Client: A glutamate on a strand of PriB, the Escherichia coli replication restart protein, meets my nanobody with both its charged side chain and its backbone.

The target sequence is: TNRLVLSGTVCRAPLRKVSPSGIPHCQFVLEHRSVQEEAGFHRQAWCQMPVIVSGHENQAITHSITVGSRITVQGFISCHKAKNGLSKMVLHAEQIELIDSGD

The starting nanobody is: EVQLVESGGGLVQPGGSLTLSCAASGFSVSTNAMAWYRQAPGKKRELVAYIFSNGTTGYMDSVKGRFTISRDNAKNSVYLQMNSLRAEDTAVYYCAKGSGNFLNLKAERYPYWGQGTLVTVSS

Co-folded model of the target and the binder:
Amino acid sequence: TNRLVLSGTVCRAPLRKVSPSGIPHCQFVLEHRSVQEEAGFHRQAWCQMPVIVSGHENQAITHSITVGSRITVQGFISCHKAKNGLSKMVLHAEQIELIDSGD
Amino acid sequence: EVQLVESGGGLVQPGGSLTLSCAASGFSVSTNAMAWYRQAPGKKRELVAYIFSNGTTGYMDSVKGRFTISRDNAKNSVYLQMNSLRAEDTAVYYCAKGSGNFLNLKAERYPYWGQGTLVTVSS
């Protein structure tokens, strides 16, 4: 099973691009902060997760996503190597809830 | 039992207007993401408009400024006002219930669809 659920705030402006095959993509970064219990302690959890929304049919929802938007994304994660040889992890969105539009 | 009943479709000339209705039962439209999809012959269903429980709405680019999604919580209903209709808007329109307040990004993942209502825009 490959299923990630992450809530957070969009911290970088969405970048829109179209692949050579004509498929549109919207890429943004979701910043998560929470307090978690681990081994008897309360620990702060923080991450910035790249998220991608792909497909012609999905571009309408991406227009509600701006810096400051609070959302929950469910999907799968996958890594790919960047040109510098480092792996980049991306959350491929399959479901989106808009918690707060940032206003 | 969850049910979605679409109505309000019909034949209309270009530039005309229609109001589509979606009567929902078995759940509250006020706490769920709701959406309108359409499917033209030979094409996949595509997201047209959506509304989240907090009232945030959005639209596909080609209908923005022409279509308005709204919700009446007391009637447990969702509407799509369609103005300035064009031939390319011809499709069967479907109301969709999200997974709670989540929209599915793949139409085939919606568990409940109504029968749809046909909108034909033709001279």
């Amino acid at each position: 099973t490959n299923r990630l659920v992450l809530s957070g705030t969009v911290c970088r402006a969405p970048l829109r691009k179209v692949s050579p095959s004509g498929i549109p993509h919207c890429q943004f970064v979701l910043e998560h902060r929470s307090v978690q219990e681990e081994a008897g302690f309360h620990r702060q959890a923080w991450c910035q997760m790249p998220v991608i929304v792909s497909g012609h049919e999905n571009q309408a929802i991406t227009h509600s996503i701006t810096v400051g938007s609070r959302i929950t994304v469910q999907g799968f994660i996958s890594c790919h190597k960047a040109k510098n040889g480092l792996s980049k992890m991306v959350l491929h969105a399959e479901q989106i809830e808009l918690i707060d539009s940032g206003d | 039992e969850v049910q979605l009943v679409e109505s309000g479709g019909g034949l209309v000339q270009p530039g005309g207007s229609l109001t589509l209705s979606c009567a929902a039962s078995g759940f509250s439209v006020s706490t769920n993401a709701m959406a309108w999809y359409r499917q033209a012959p030979g094409k996949k269903r595509e997201l047209v408009a959506y509304i989240f429980s907090n009232g945030t709405t959005g639209y596909m680019d080609s209908v923005k400024g022409r279509f308005t999604i709204s919700r009446d919580n007391a009637k447990n209903s969702v509407y799509l006002q369609m103005n300035s209709l064009r031939a390319e808007d011809t499709a069967v329109y479907y109301c969709a219930k999200g997974s709670g307040n989540f929209l599915n990004l793949k139409a085939e993942r919606y568990p409940y669809w109504g029968q749809g209502t046909l909108v034909t825009v033709s001279s």

How do they fit together?

Consultant: Every structure and binding effect here is inferred by computation, and none is measured. Numbering is sequential along each chain, with no antibody scheme. Your glutamate is target Glu94, on a strand running from Ala93 to Leu98. The binder's CDR3 loop pairs with that strand, backbone to backbone, while CDR2 reaches its far end and a neighbouring helix carrying Ala60 and Ile61. Each variant is compared with the incumbent, the best design so far.

Client: Binder Thr56, in CDR2, rests against target Leu98. Is binding impaired by changing threonine 56 to asparagine?

Consultant: No, it's predicted to be preserved, and the start remains the incumbent. Asn56 still touches Leu98, so one small polar residue seems to replace another adequately in this setting, although binder Tyr50 loses its hydrogen bonds to the helix backbone.

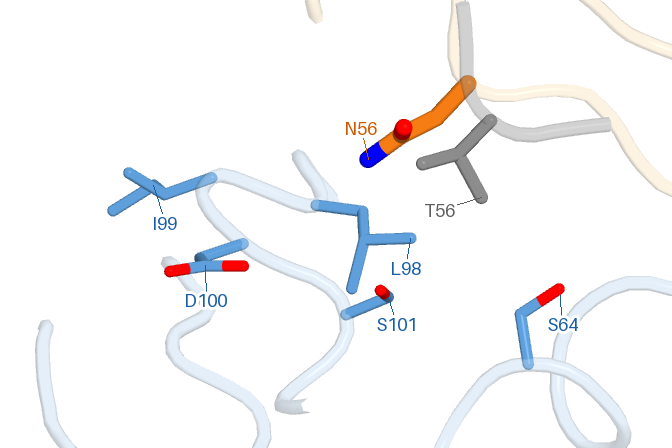
Threonine 56 to asparagine, with the old side chain gray, the new one orange, and target residues including Ser64 and Leu98 blue. Throughout, dashed lines are the polar contacts of just the one model drawn; the text counts only contacts that most of the models share.

Client: Binder Leu103, in CDR3, touches target Ile61 and shares a backbone hydrogen bond with Ile96. How does leucine 103 to phenylalanine alter recognition?

Consultant: Predicted recognition is essentially unchanged, so leucine stays. Phenylalanine keeps both interactions, which suggests that either hydrophobic side chain can cover Ile61.

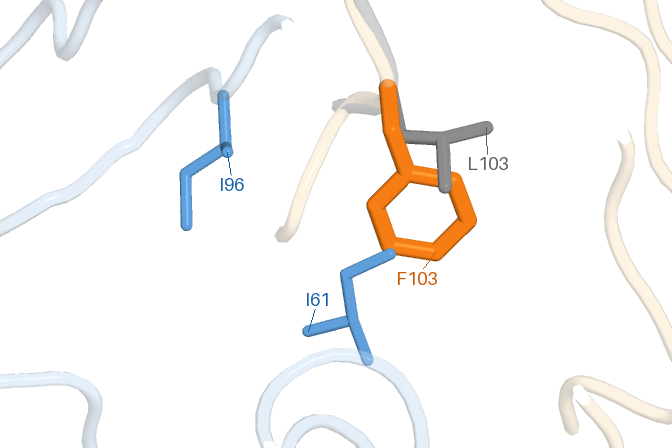
Leucine 103 to phenylalanine, beside target Ile61 and Ile96.

Client: Next along CDR3, Asn104 hydrogen-bonds to target Gln95. Is asparagine 104 to serine likely to be harmful?

Consultant: No, it's predicted to be beneficial, and this variant becomes the incumbent. Serine only grazes Glu94 and Gln95, but the binder's framework gains contacts with the target helix: Glu46 with Glu57, and Leu47 with Ala60 and Ile61. The smaller residue may let the nanobody settle differently, though the local contacts don't explain the gain.

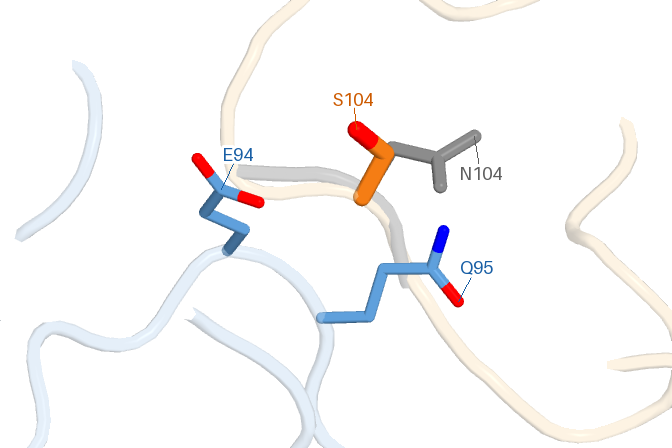
Asparagine 104 to serine, beside target Glu94 and Gln95.

Client: In this incumbent, CDR3's Leu105 nestles among target Val53, Asn58, Ile61, Ala93, Glu94 and Ile96, and its backbone hydrogen-bonds to Asn58 and Glu94. How would you describe the impact of leucine 105 to valine?

Consultant: Negative, by prediction, so the change is dropped. Valine keeps most of those neighbours but loses Ile61 and the bond to Asn58, and binder Lys106 loses its salt bridge to Glu94. Valine is probably too short to fill this largely hydrophobic pocket.

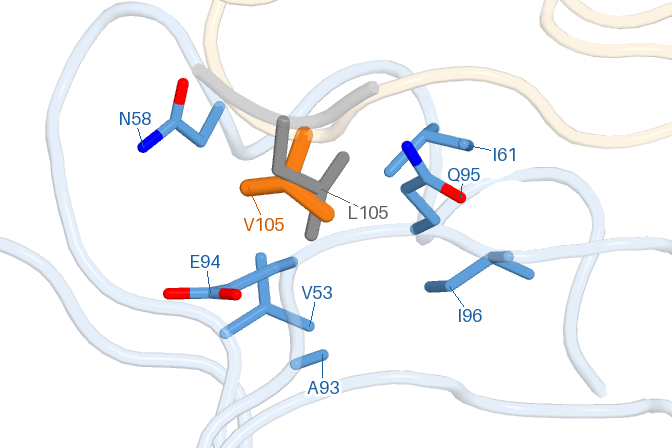
Leucine 105 to valine, among target residues including Val53, Asn58, Ile61 and Ile96.

Client: CDR3's Phe102 lies across target Thr72, Gln74, Gln95, Ile96 and Glu97. Assume phenylalanine 102 to tryptophan is introduced. Is binding predicted to drop?

Consultant: No, it's predicted to stay level, and the incumbent stands. The larger ring keeps those contacts and adds target Val73, while hydrogen bonds elsewhere are both gained and lost. This surface appears to accept extra bulk without rewarding it.

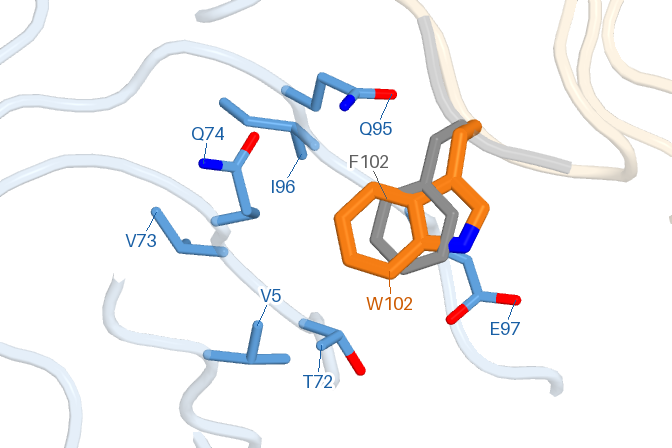
Phenylalanine 102 to tryptophan, with target Thr72, Val73, Gln74 and Gln95 to Glu97.

Client: In CDR2, Phe52 touches target Glu97 and Leu98, and Thr56 touches Leu98. Does combining phenylalanine 52 to tyrosine with threonine 56 to asparagine represent an improvement?

Consultant: No; modelled binding is neither better nor worse, so the pair isn't adopted. Both positions keep their neighbours, and Tyr52 adds a hydrogen bond to the backbone of target Ile96. Target His63 trades its bond with binder Asp61 for one with the backbone of binder Tyr59. This variant alone can't separate the effects of the two changes.

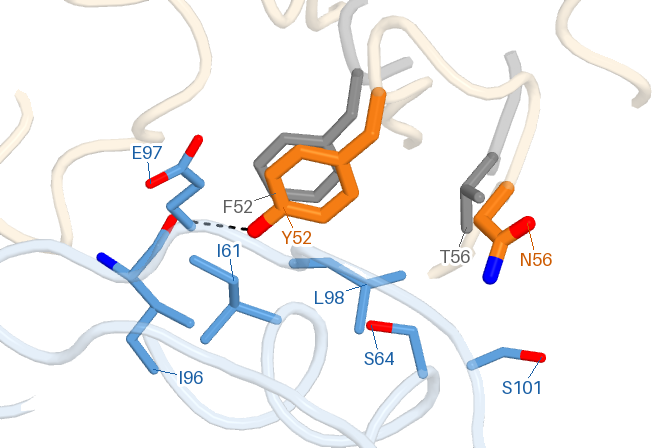
Phenylalanine 52 to tyrosine and threonine 56 to asparagine, near target Ile96, Glu97 and Leu98.

Client: Back to binder Leu105, in the pocket lined by target Val53, Ile61, Ala93 and Ile96. Is binding impaired by leucine 105 to histidine?

Consultant: Yes, it's predicted to be severely impaired, and leucine stays. No reliable bound arrangement emerges, so there are no new contacts to describe. A polar ring plausibly suits this pocket poorly, because burying its nitrogens without partners is costly.

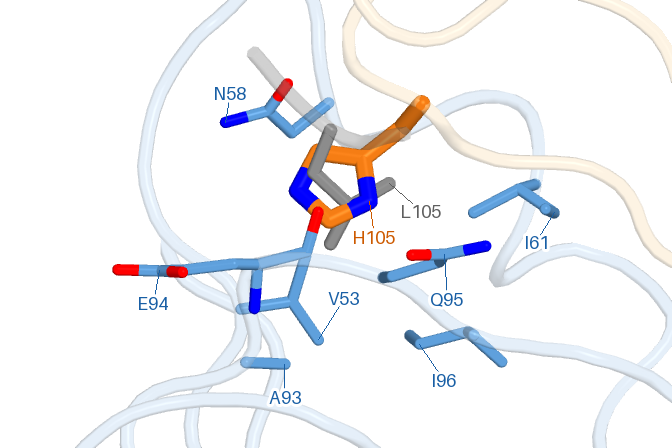
Leucine 105 to histidine, with target Val53, Asn58, Ile61, Ala93 and Ile96.

Client: Suppose threonine 56 to asparagine comes with leucine 105 to valine, changing the binder's contact with target Leu98 and its pocket residue together. How does that alter recognition?

Consultant: Predicted recognition worsens greatly, and the incumbent is kept. The nanobody can't be placed on the target with confidence. Valine alone is already unfavourable, but the larger drop suggests that Asn56 adds to the damage.

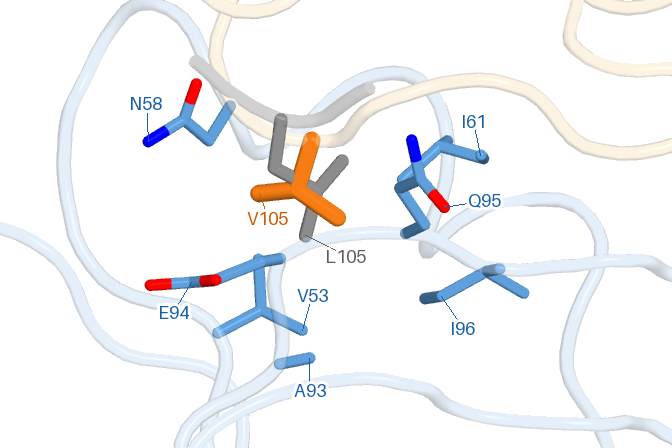
Leucine 105 to valine, one of the paired changes, with target Val53, Ile61, Ala93 and Ile96.

Client: CDR3's Lys106 lies against target Glu94 and forms a salt bridge with it. Is lysine 106 to histidine likely to be harmful?

Consultant: Yes, it's expected to harm binding, so lysine stays. Histidine still touches Glu94, but the salt bridge goes, along with some contacts to the helix. Being shorter and mostly uncharged, histidine is probably a poorer partner for the glutamate.

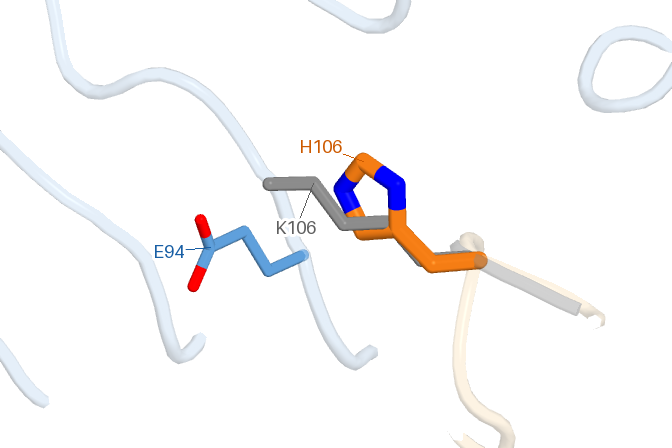
Lysine 106 to histidine, beside target Glu94.

Client: Binder Phe52 sits against target Glu97 and Leu98. What is the impact of phenylalanine 52 to methionine?

Consultant: Negligible, according to the prediction, and it isn't carried forward. Methionine touches the same residues, so a flexible hydrophobic chain can apparently do the packing that the plain ring does.

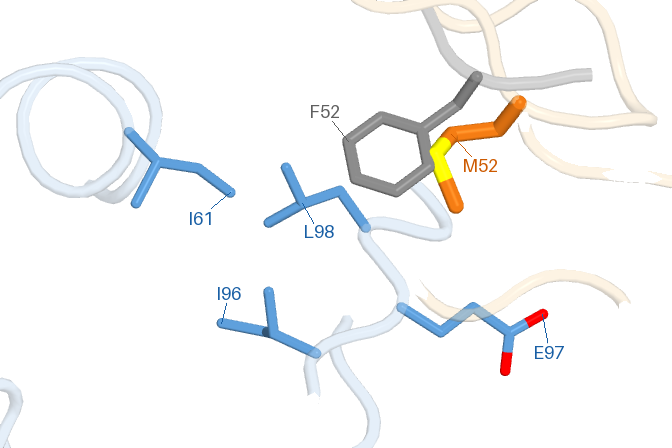
Phenylalanine 52 to methionine, near target Ile61, Ile96, Glu97 and Leu98.

Client: Assume threonine 56 to asparagine is introduced by itself into the Ser104 incumbent, where the threonine still touches target Leu98. Is binding predicted to drop?

Consultant: Yes, it's predicted to drop sharply, so threonine stays. There is no trustworthy model of the complex, and thus no contacts to explain why. The same change is neutral in the starting design, which differs only at position 104, so tolerance in one background may not transfer to another.

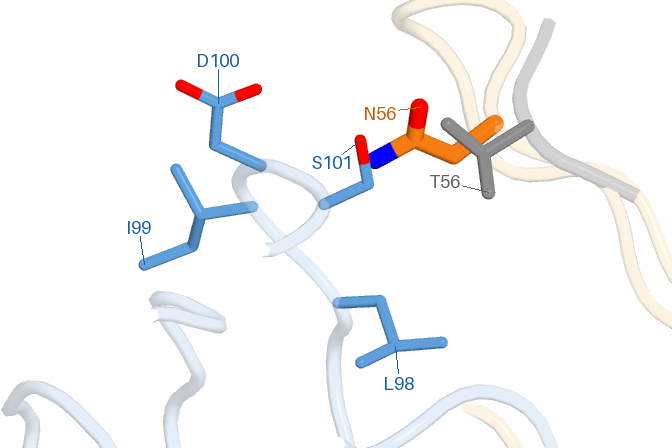
Threonine 56 to asparagine, near target Leu98, Ile99, Asp100 and Ser101.

Client: Take the binder's ring against target Glu97 and Leu98 again. Does phenylalanine 52 to tyrosine, on its own, represent an improvement?

Consultant: Yes, a predicted improvement, and the incumbent now carries Tyr52 and Ser104. Tyrosine keeps the packing and hydrogen-bonds to the backbone of target Ile96. Contacts elsewhere shift too, with binder Asn101 exchanging a bond to target Glu97 for one to the Leu98 backbone. The likely benefit is that the hydroxyl satisfies a backbone group on the strand, which neither phenylalanine nor methionine can do. In the earlier pair, Asn56 seems to cancel that gain.

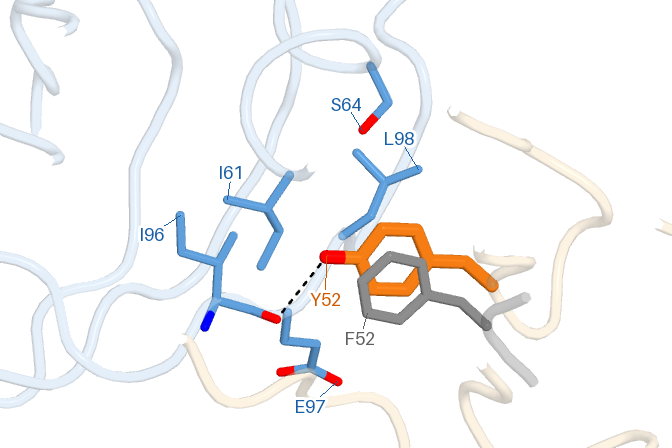
Phenylalanine 52 to tyrosine, near target Ile61, Ser64 and Ile96 to Leu98.

Client: Binder Phe102 still spans target Thr72, Gln74 and Gln95 to Glu97, while Ser104 just brushes Glu94 and Gln95. Is binding impaired by phenylalanine 102 to isoleucine together with serine 104 to tyrosine?

Consultant: Not at all; it's predicted to be enhanced, and both changes join the incumbent. Ile102 touches only Gln95 and Glu97, and Tyr104 lies against Gln95. Binder Ser53 gains a hydrogen bond to target Asp100, and binder Asn101 pairs backbone to backbone with Leu98, though some packing on Glu97 and Leu98 is lost. Moving bulk along the loop may help it follow the strand, but neither change can take the credit alone.

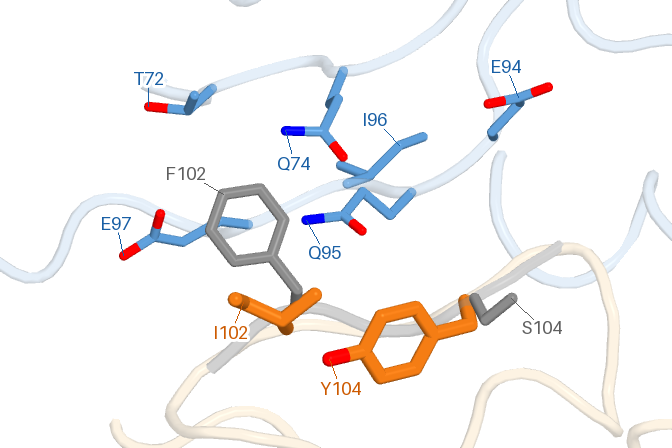
Phenylalanine 102 to isoleucine and serine 104 to tyrosine, with target Thr72, Gln74 and Glu94 to Glu97.

Client: Binder Tyr52 now touches target Leu98 and bonds to the Ile96 backbone. How does changing tyrosine 52 to phenylalanine alter recognition here?

Consultant: Computed recognition worsens greatly, so tyrosine stays. Phenylalanine still touches Leu98, but the Ile96 bond is gone, as are the bonds from binder Ser53 to target Asp100 and from binder Tyr50 to the target's Ser64 backbone. Only a hydroxyl is removed, which suggests that it helps hold CDR2 in place.

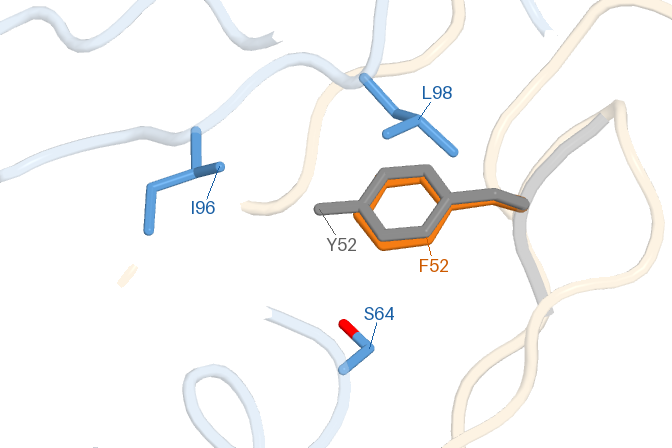
Tyrosine 52 to phenylalanine, near target Ser64, Ile96 and Leu98.

Client: Which design is best overall?

Consultant: The one that differs from the start by phenylalanine 52 to tyrosine, phenylalanine 102 to isoleucine and asparagine 104 to tyrosine. It is predicted to bind far better than the start, with a confidently modelled interface.

Its sequence is: EVQLVESGGGLVQPGGSLTLSCAASGFSVSTNAMAWYRQAPGKKRELVAYIYSNGTTGYMDSVKGRFTISRDNAKNSVYLQMNSLRAEDTAVYYCAKGSGNILYLKAERYPYWGQGTLVTVSS

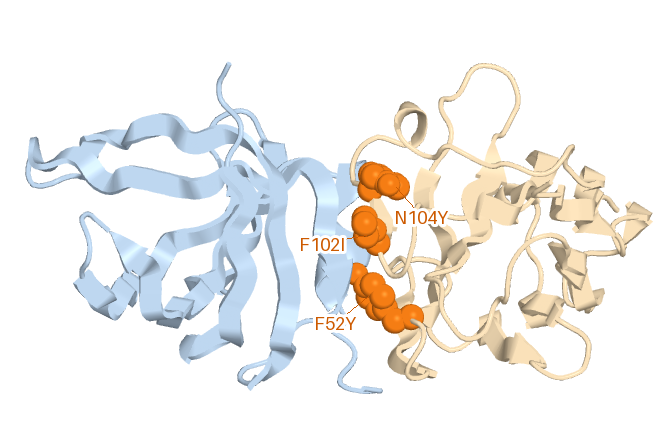
The whole final complex, with the target pale blue, the binder pale orange and the side chains that differ from the start as orange spheres.

Client: So what does this target want from a binder?

Consultant: The predictions favor a CDR3 that pairs with the target strand, through the backbones of binder positions 101, 103 and 105 with target Leu98, Ile96 and Glu94. They favor leucine at 105 for the hydrophobic pocket, tyrosine at 52 for the Ile96 backbone, and positive charge near Glu94, where binder Arg109 forms the salt bridge in the final model. Binder Leu47 and Tyr50 cover the helix, though neither they nor Arg109 are varied here.

Binder position 103 accepts leucine or phenylalanine against target Ile61. Isoleucine at 102 and tyrosine at 104 are favored as a pair, while a bigger ring at 102 adds nothing. The predictions argue against valine or histidine at 105, histidine in place of Lys106, and removing the hydroxyl at 52. They also caution against asparagine at 56, which looks harmless in one background and very costly in another.